The target is a copper(I)-binding protein from bacteria of the order Hyphomicrobiales, and the sequence used here may be just one domain of it. The binding site lies mostly on beta strands, with neighbouring loops contributing. The binder is a 120-residue nanobody.

Target sequence: MMPLSRSFRSLLAAGLIAAGGSAFAQGAGPIEVGDLTISHAWTRATPPGAPSAGGYLTISNAGSESDRLVSVSAPFAKESVVHSMSMQDGVMKMRAMSEGLEIQPGESVTLEPGGNHVMFMGLRSALTEGKSVPATLTFARAGKVEISLPTARIGATQPPEASK

Starting nanobody: QVQLQESGGGLVQAGGSLRLSCAASGSDFSLRIMGWYRQAPGKQRELLASITPSGKTNYADSVKDRFTISRDNAKNTVYLQINSLKPEDTAVYYCNSRLRRYGGPAESYWGQGTQVTVSS

Every structure and every effect on binding below comes from computation, and none is measured. Residues are numbered sequentially along each chain, not by an antibody scheme. Each candidate carries replacements in the nanobody and is compared with the running best, initially the starting design.

## Candidate 1: Asn58Tyr

Problem: What does Asn58Tyr do in CDR2?

Solution: It is predicted to be neutral, so the running best stands. The asparagine hydrogen-bonds to the backbone of target Ala62, which the tyrosine only grazes. Elsewhere, the backbone of binder Tyr102 gains a hydrogen bond to target Glu112. Either the lost bond matters little or the new one offsets it.

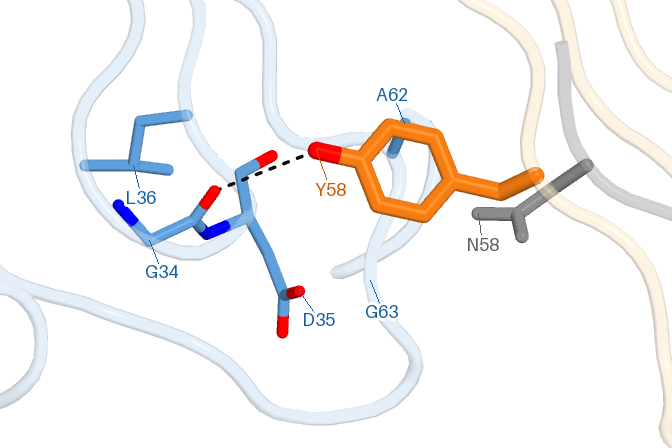
Asn58Tyr near target Gly34, Asp35 and Ala62, with the old side chain gray, the new one orange and target residues blue. Here and below, any dashes link polar atoms that lie close in one sampled model; the description keeps to bonds found in a majority of the models.

## Candidate 2: Leu99Ser

Problem: How does Leu99Ser, in CDR3, affect the design?

Solution: Predicted binding is about the same, and the replacement is not kept. Leucine rests against target Ser108, while the smaller serine merely brushes it and Glu107. Binder Tyr102 again gains its backbone hydrogen bond to target Glu112. A large hydrophobic side chain seems optional here.

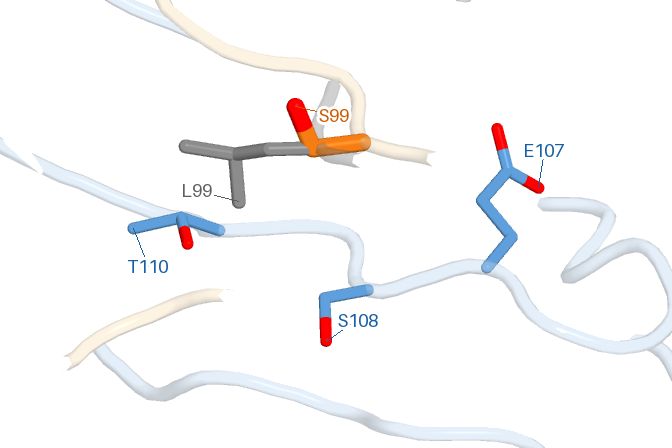
Leu99Ser beside target Glu107, Ser108 and Thr110.

## Candidate 3: Arg101Pro

Problem: What follows from Arg101Pro, also in CDR3?

Solution: This candidate is predicted to bind worse and is dropped. Arg101 forms a salt bridge with target Glu112. The proline variant cannot be placed reliably on the target, so its contacts are unknown. Losing the charge is a plausible cause, though proline also restricts the backbone.

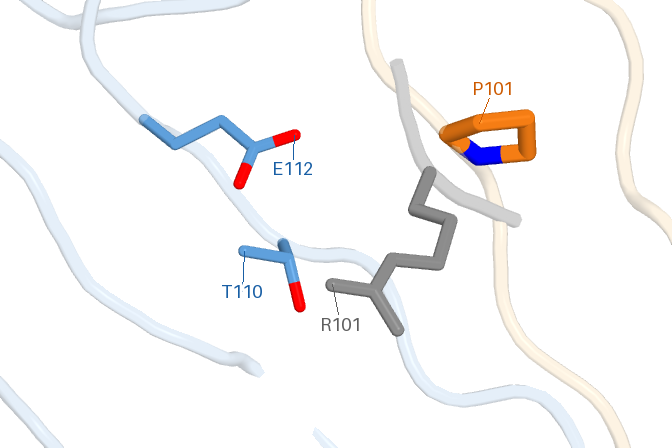
Arg101Pro with target Thr110 and Glu112.

## Candidate 4: Arg98Ser and Arg101Asn

Problem: How do Arg98Ser and Arg101Asn fare together in CDR3?

Solution: The pair is predicted to be deleterious and is set aside. Arg98 hydrogen-bonds to the backbone of target Pro105 and lies along Gly106 and Glu107, while Arg101 pairs with target Glu112. The variant yields no dependable complex. Short, neutral side chains probably suit this acidic stretch less well, but the two effects cannot be separated.

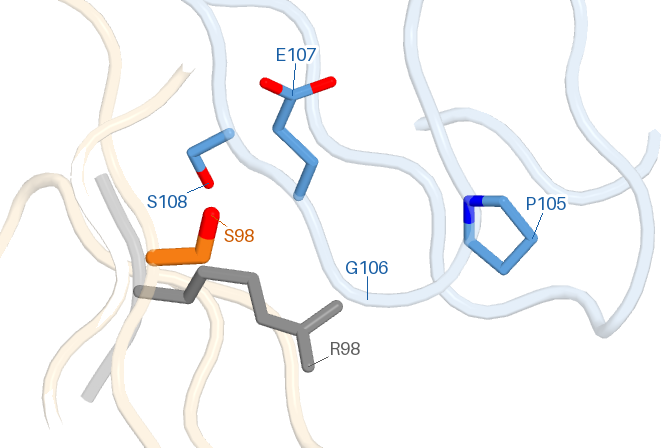
Arg98Ser near target Pro105, Gly106, Glu107 and Ser108.

## Candidate 5: Ser30Gln and Arg98His

Problem: What happens with Ser30Gln in CDR1 plus Arg98His in CDR3?

Solution: Binding is predicted to be worse, leaving the starting design as the running best. The variant's position on the target is uncertain. Binder Ser30 only skims target His40, so Arg98 has more to lose, and histidine may lack the reach for target Pro105. Still, the glutamine could share the blame.

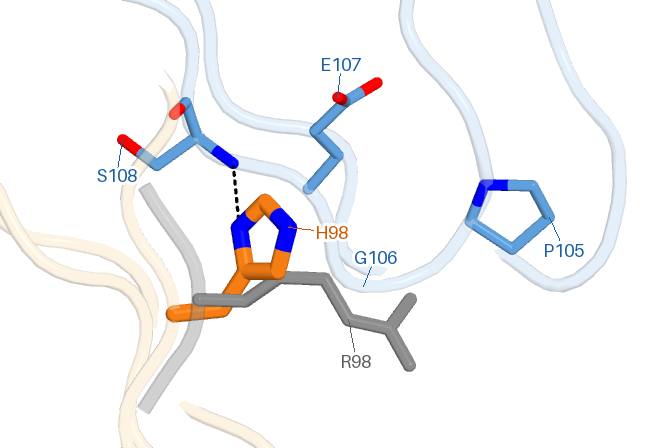
Arg98His alongside target Pro105 through Ser108.

## Candidate 6: Gly103Ala

Problem: What does Gly103Ala, one added methyl group in CDR3, change?

Solution: The design is predicted to bind far better and becomes the running best. Glycine makes only faint contact with target Met85 and Asn116. Alanine sits against target Ser86, and its backbone hydrogen-bonds to Asn116 and to the backbone of Met85.

The gains spread: binder Ile33 settles against target Ser108, and binder Leu99 and Arg101 against target Thr110. Alanine is less flexible than glycine, so it may hold the loop in a shape that fits the site.

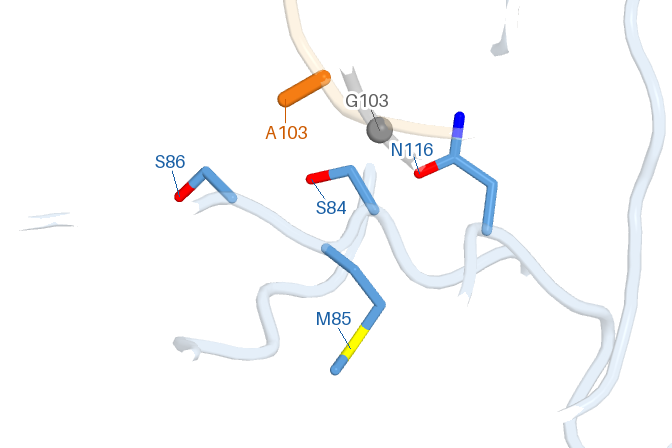
Gly103Ala with target Ser84, Met85, Ser86 and Asn116.

## Candidate 7: Ile33Asn

Problem: What is the effect of Ile33Asn in CDR1?

Solution: It is predicted to be strongly deleterious and is discarded. Isoleucine covers target Gly106, Glu107 and Ser108, and its backbone hydrogen-bonds to Ser108. Asparagine loses that bond and the Glu107 contact. It does hydrogen-bond to the Gly106 backbone, and binder Thr52 now meets target Ala62, but these gains apparently cannot replace isoleucine's close nonpolar fit.

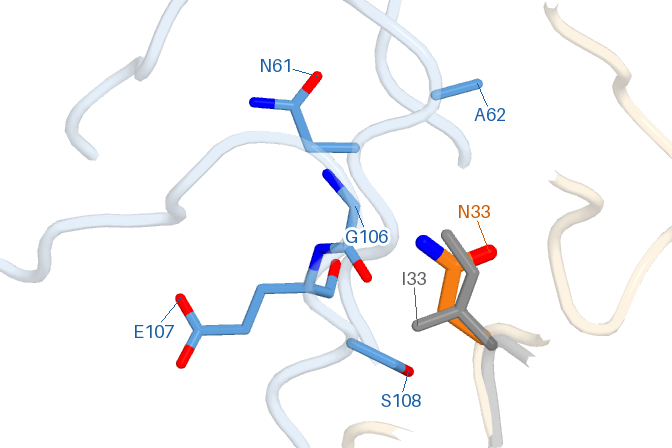
Ile33Asn among target Asn61, Ala62, Gly106, Glu107 and Ser108.

## Candidate 8: Leu31Arg and Ser54Asn

Problem: How does the design respond to Leu31Arg in CDR1 with Ser54Asn in CDR2?

Solution: It is predicted to bind far worse, and neither replacement is kept. Leu31 nestles against target His40 and Thr110, with a backbone hydrogen bond to Ser108, while Ser54 touches target Pro30. No trustworthy arrangement emerges for the variant. Arginine may fit poorly in the leucine's niche, or asparagine may crowd Pro30.

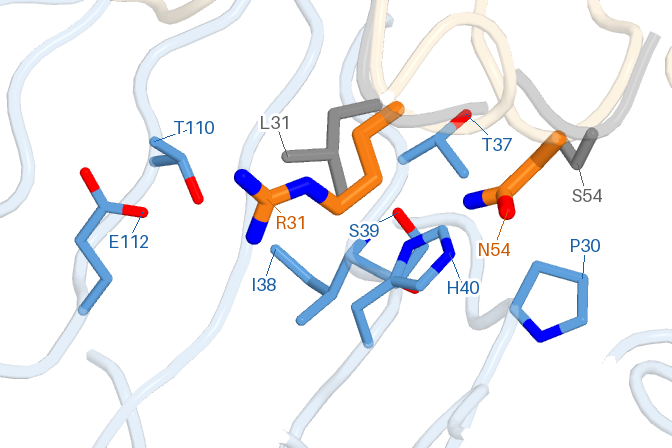
Leu31Arg and Ser54Asn laid onto the earlier design's pose, near target Pro30, His40 and Thr110.

## Candidate 9: Ser50Asp

Problem: What comes of Ser50Asp in CDR2?

Solution: Predicted binding is far worse, so the running best is unchanged. Ser50 only just reaches target Ala62, and the variant has no reliable placement, so contacts explain little. One possibility is that a negative charge is costly beside alanine, which offers it no partner.

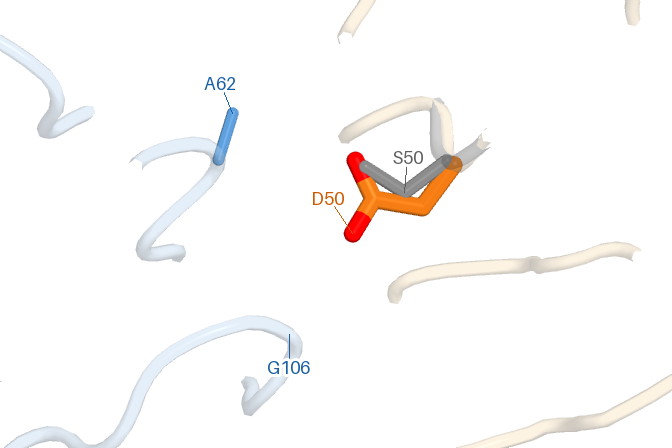
Ser50Asp laid onto the earlier design's pose, with target Ala62 and Gly106.

## Candidate 10: Leu31Ile

Problem: Where does Leu31Ile, a swap between isomers in CDR1, lead?

Solution: It is predicted to be beneficial and joins Gly103Ala in the running best. Isoleucine keeps the contacts with target His40 and Thr110 and the backbone hydrogen bond to Ser108, and adds target Thr58. In CDR2, Thr52 gains contact with target Thr37, and Lys56 with target Glu32 and Asp35. Branching nearer the backbone may seat the nanobody more snugly.

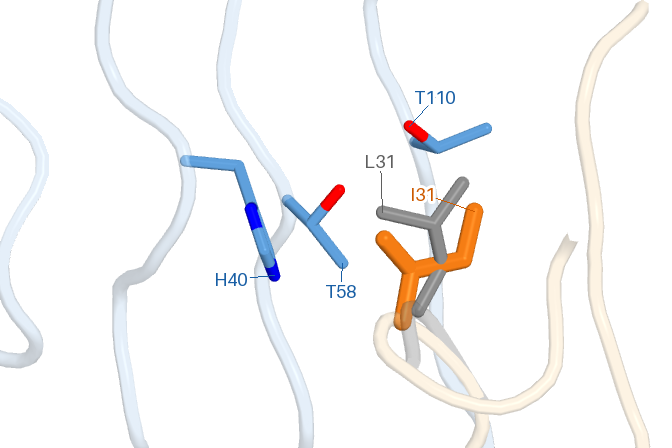
Leu31Ile with target His40, Thr58 and Thr110.

## Candidate 11: Arg100Tyr

Problem: What does Arg100Tyr do in CDR3?

Solution: The candidate is predicted to bind far worse and is dropped. Arg100 forms a salt bridge with target Glu107, hydrogen-bonds to the Glu102 backbone and lies against Val109. Its own backbone pairs with those of target Ser108 and Thr110, much like an extra beta strand. The variant cannot be positioned with confidence, plausibly because tyrosine lacks arginine's charge and flexible reach.

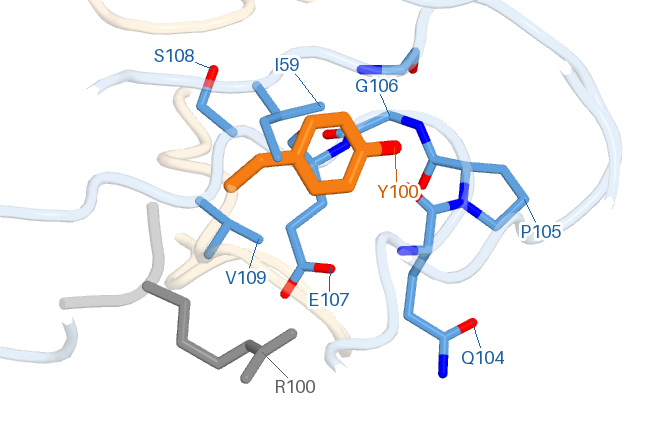
Arg100Tyr laid onto the earlier design's pose, near target Gln104 through Val109.

## Candidate 12: Arg101Tyr

Problem: How does Arg101Tyr play out at the next CDR3 position?

Solution: This replacement is predicted to be strongly deleterious and is not kept. In the running best, Arg101 rests on target Thr110, forms the salt bridge with Glu112 and shares a backbone hydrogen bond with Asn116. The variant's binding mode is unresolved. Proline, asparagine and tyrosine all remove the positive charge, which suggests that the salt bridge matters.

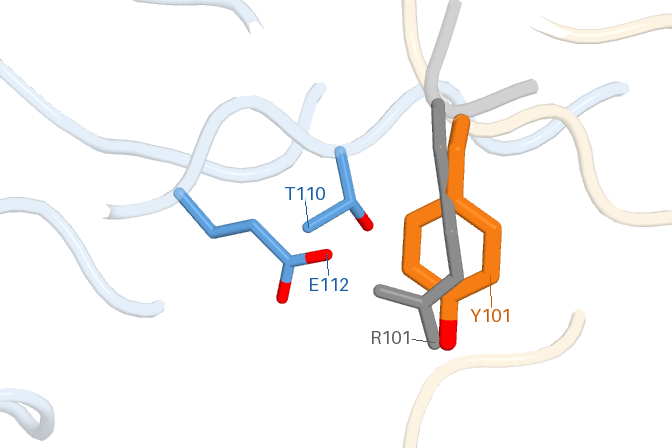
Arg101Tyr beside target Thr110 and Glu112.

## Candidate 13: Arg100Leu

Problem: What happens with Arg100Leu in CDR3?

Solution: Binding is predicted to be far worse, and the running best stays. The nanobody docks differently, with leucine against target Thr37, Thr58 and Ser60. The Glu107 salt bridge and this position's backbone pairing with target Ser108 and Thr110 are gone. Together with the tyrosine result, this suggests that arginine helps fix the nanobody's orientation.

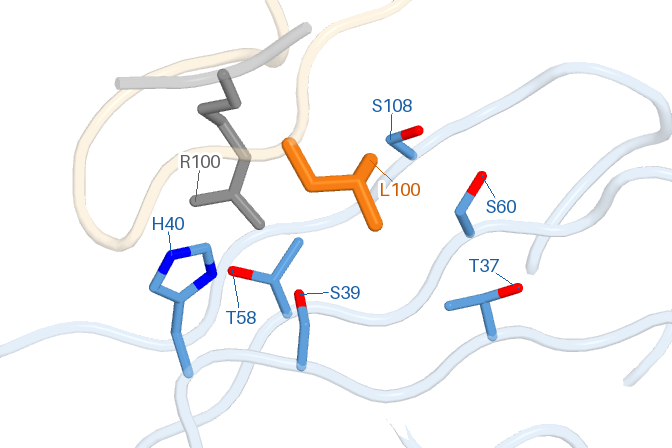
Arg100Leu with the old binder laid onto the new pose, near target Thr37, Thr58 and Ser60.

## Candidate 14: Ser50Pro and Leu99Glu

Problem: How do Ser50Pro in CDR2 and Leu99Glu in CDR3 fare together?

Solution: The pair is predicted to bind better, and both enter the running best. Proline presses against target Ala62, which serine only grazes. Glutamate keeps leucine's contact with target Ser108 but loses Thr110.

Binder Ile33 gains target Ser60 and Asn61, and binder Thr52 hydrogen-bonds to target Thr37. In exchange, binder Ile31 loses target Thr58, Thr110 and its bond to Ser108. Proline's nonpolar ring may suit Ala62, but neither replacement is tested alone, so neither can claim the credit.

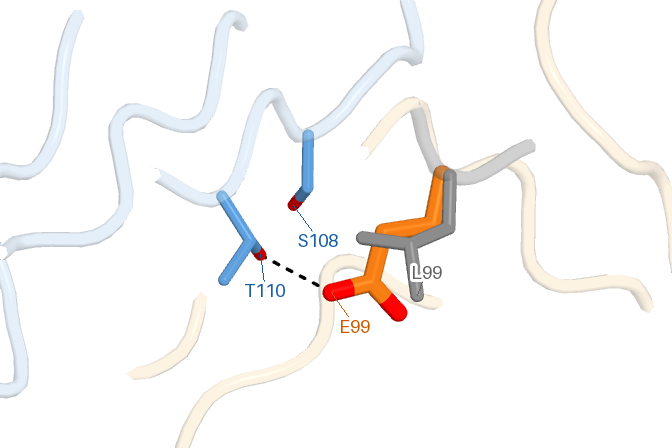
Leu99Glu next to target Ser108 and Thr110.

## Candidate 15: Ile33Val

Problem: What does Ile33Val, one carbon fewer in CDR1, do?

Solution: It is predicted to bind far worse and is discarded. Valine retains target Ser60, Gly106, Glu107 and the backbone hydrogen bond to Ser108, but loses isoleucine's packing against Asn61 and Ser108. Binder Ser54 also loses its packing against target Glu32. Given the asparagine result, this position seems to need isoleucine's size as well as its nonpolar character.

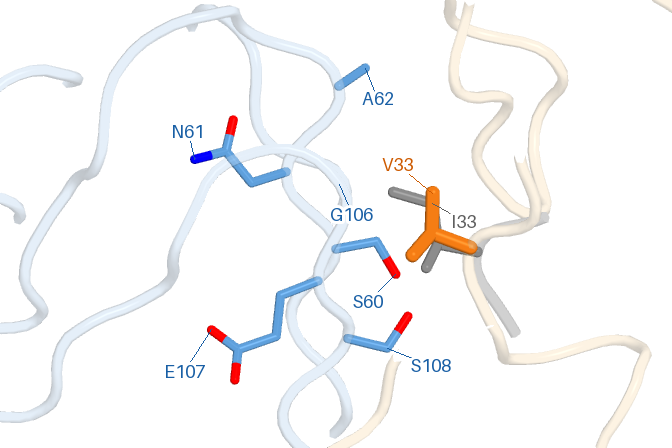
Ile33Val among target Ser60, Asn61, Gly106, Glu107 and Ser108.

## What this target wants

The best design is candidate 14, carrying Leu31Ile, Ser50Pro, Leu99Glu and Gly103Ala. It is predicted to bind far better than the starting nanobody, and its interface is modelled with confidence.

Final nanobody: QVQLQESGGGLVQAGGSLRLSCAASGSDFSIRIMGWYRQAPGKQRELLAPITPSGKTNYADSVKDRFTISRDNAKNTVYLQINSLKPEDTAVYYCNSRERRYAGPAESYWGQGTQVTVSS

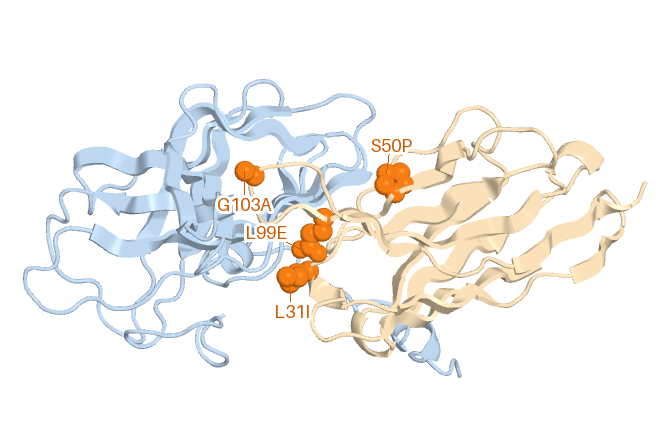
The whole final complex, with the target pale blue, the binder pale orange and the side chains that differ from the start as orange spheres.

The predictions favor a positively charged CDR3 running along the target's strand at Ser108 and Thr110. Binder Arg100 pairs with target Glu107, and binder Arg101 with target Glu112. Arg98, which reaches the backbone of target Pro105, also looks worth keeping, though it is never replaced alone. Alanine is favored over glycine at binder position 103, where the backbone bonds to target Met85. Position 99 is more permissive, accepting serine and, alongside Pro50, glutamate.

In CDR1, the predictions favor isoleucine at position 31, against target His40, and at position 33, spanning target Ser60, Asn61 and Gly106 to Ser108. CDR2 completes the modelled interface: Pro50 meets target Ala62, Thr52 and Ser54 hydrogen-bond to target Thr37, and Lys56 lies by target Glu32 and Asp35.

The changes to avoid, going by these predictions, are uncharged residues at binder positions 100 and 101, aspartate at 50, and smaller or polar side chains at 33.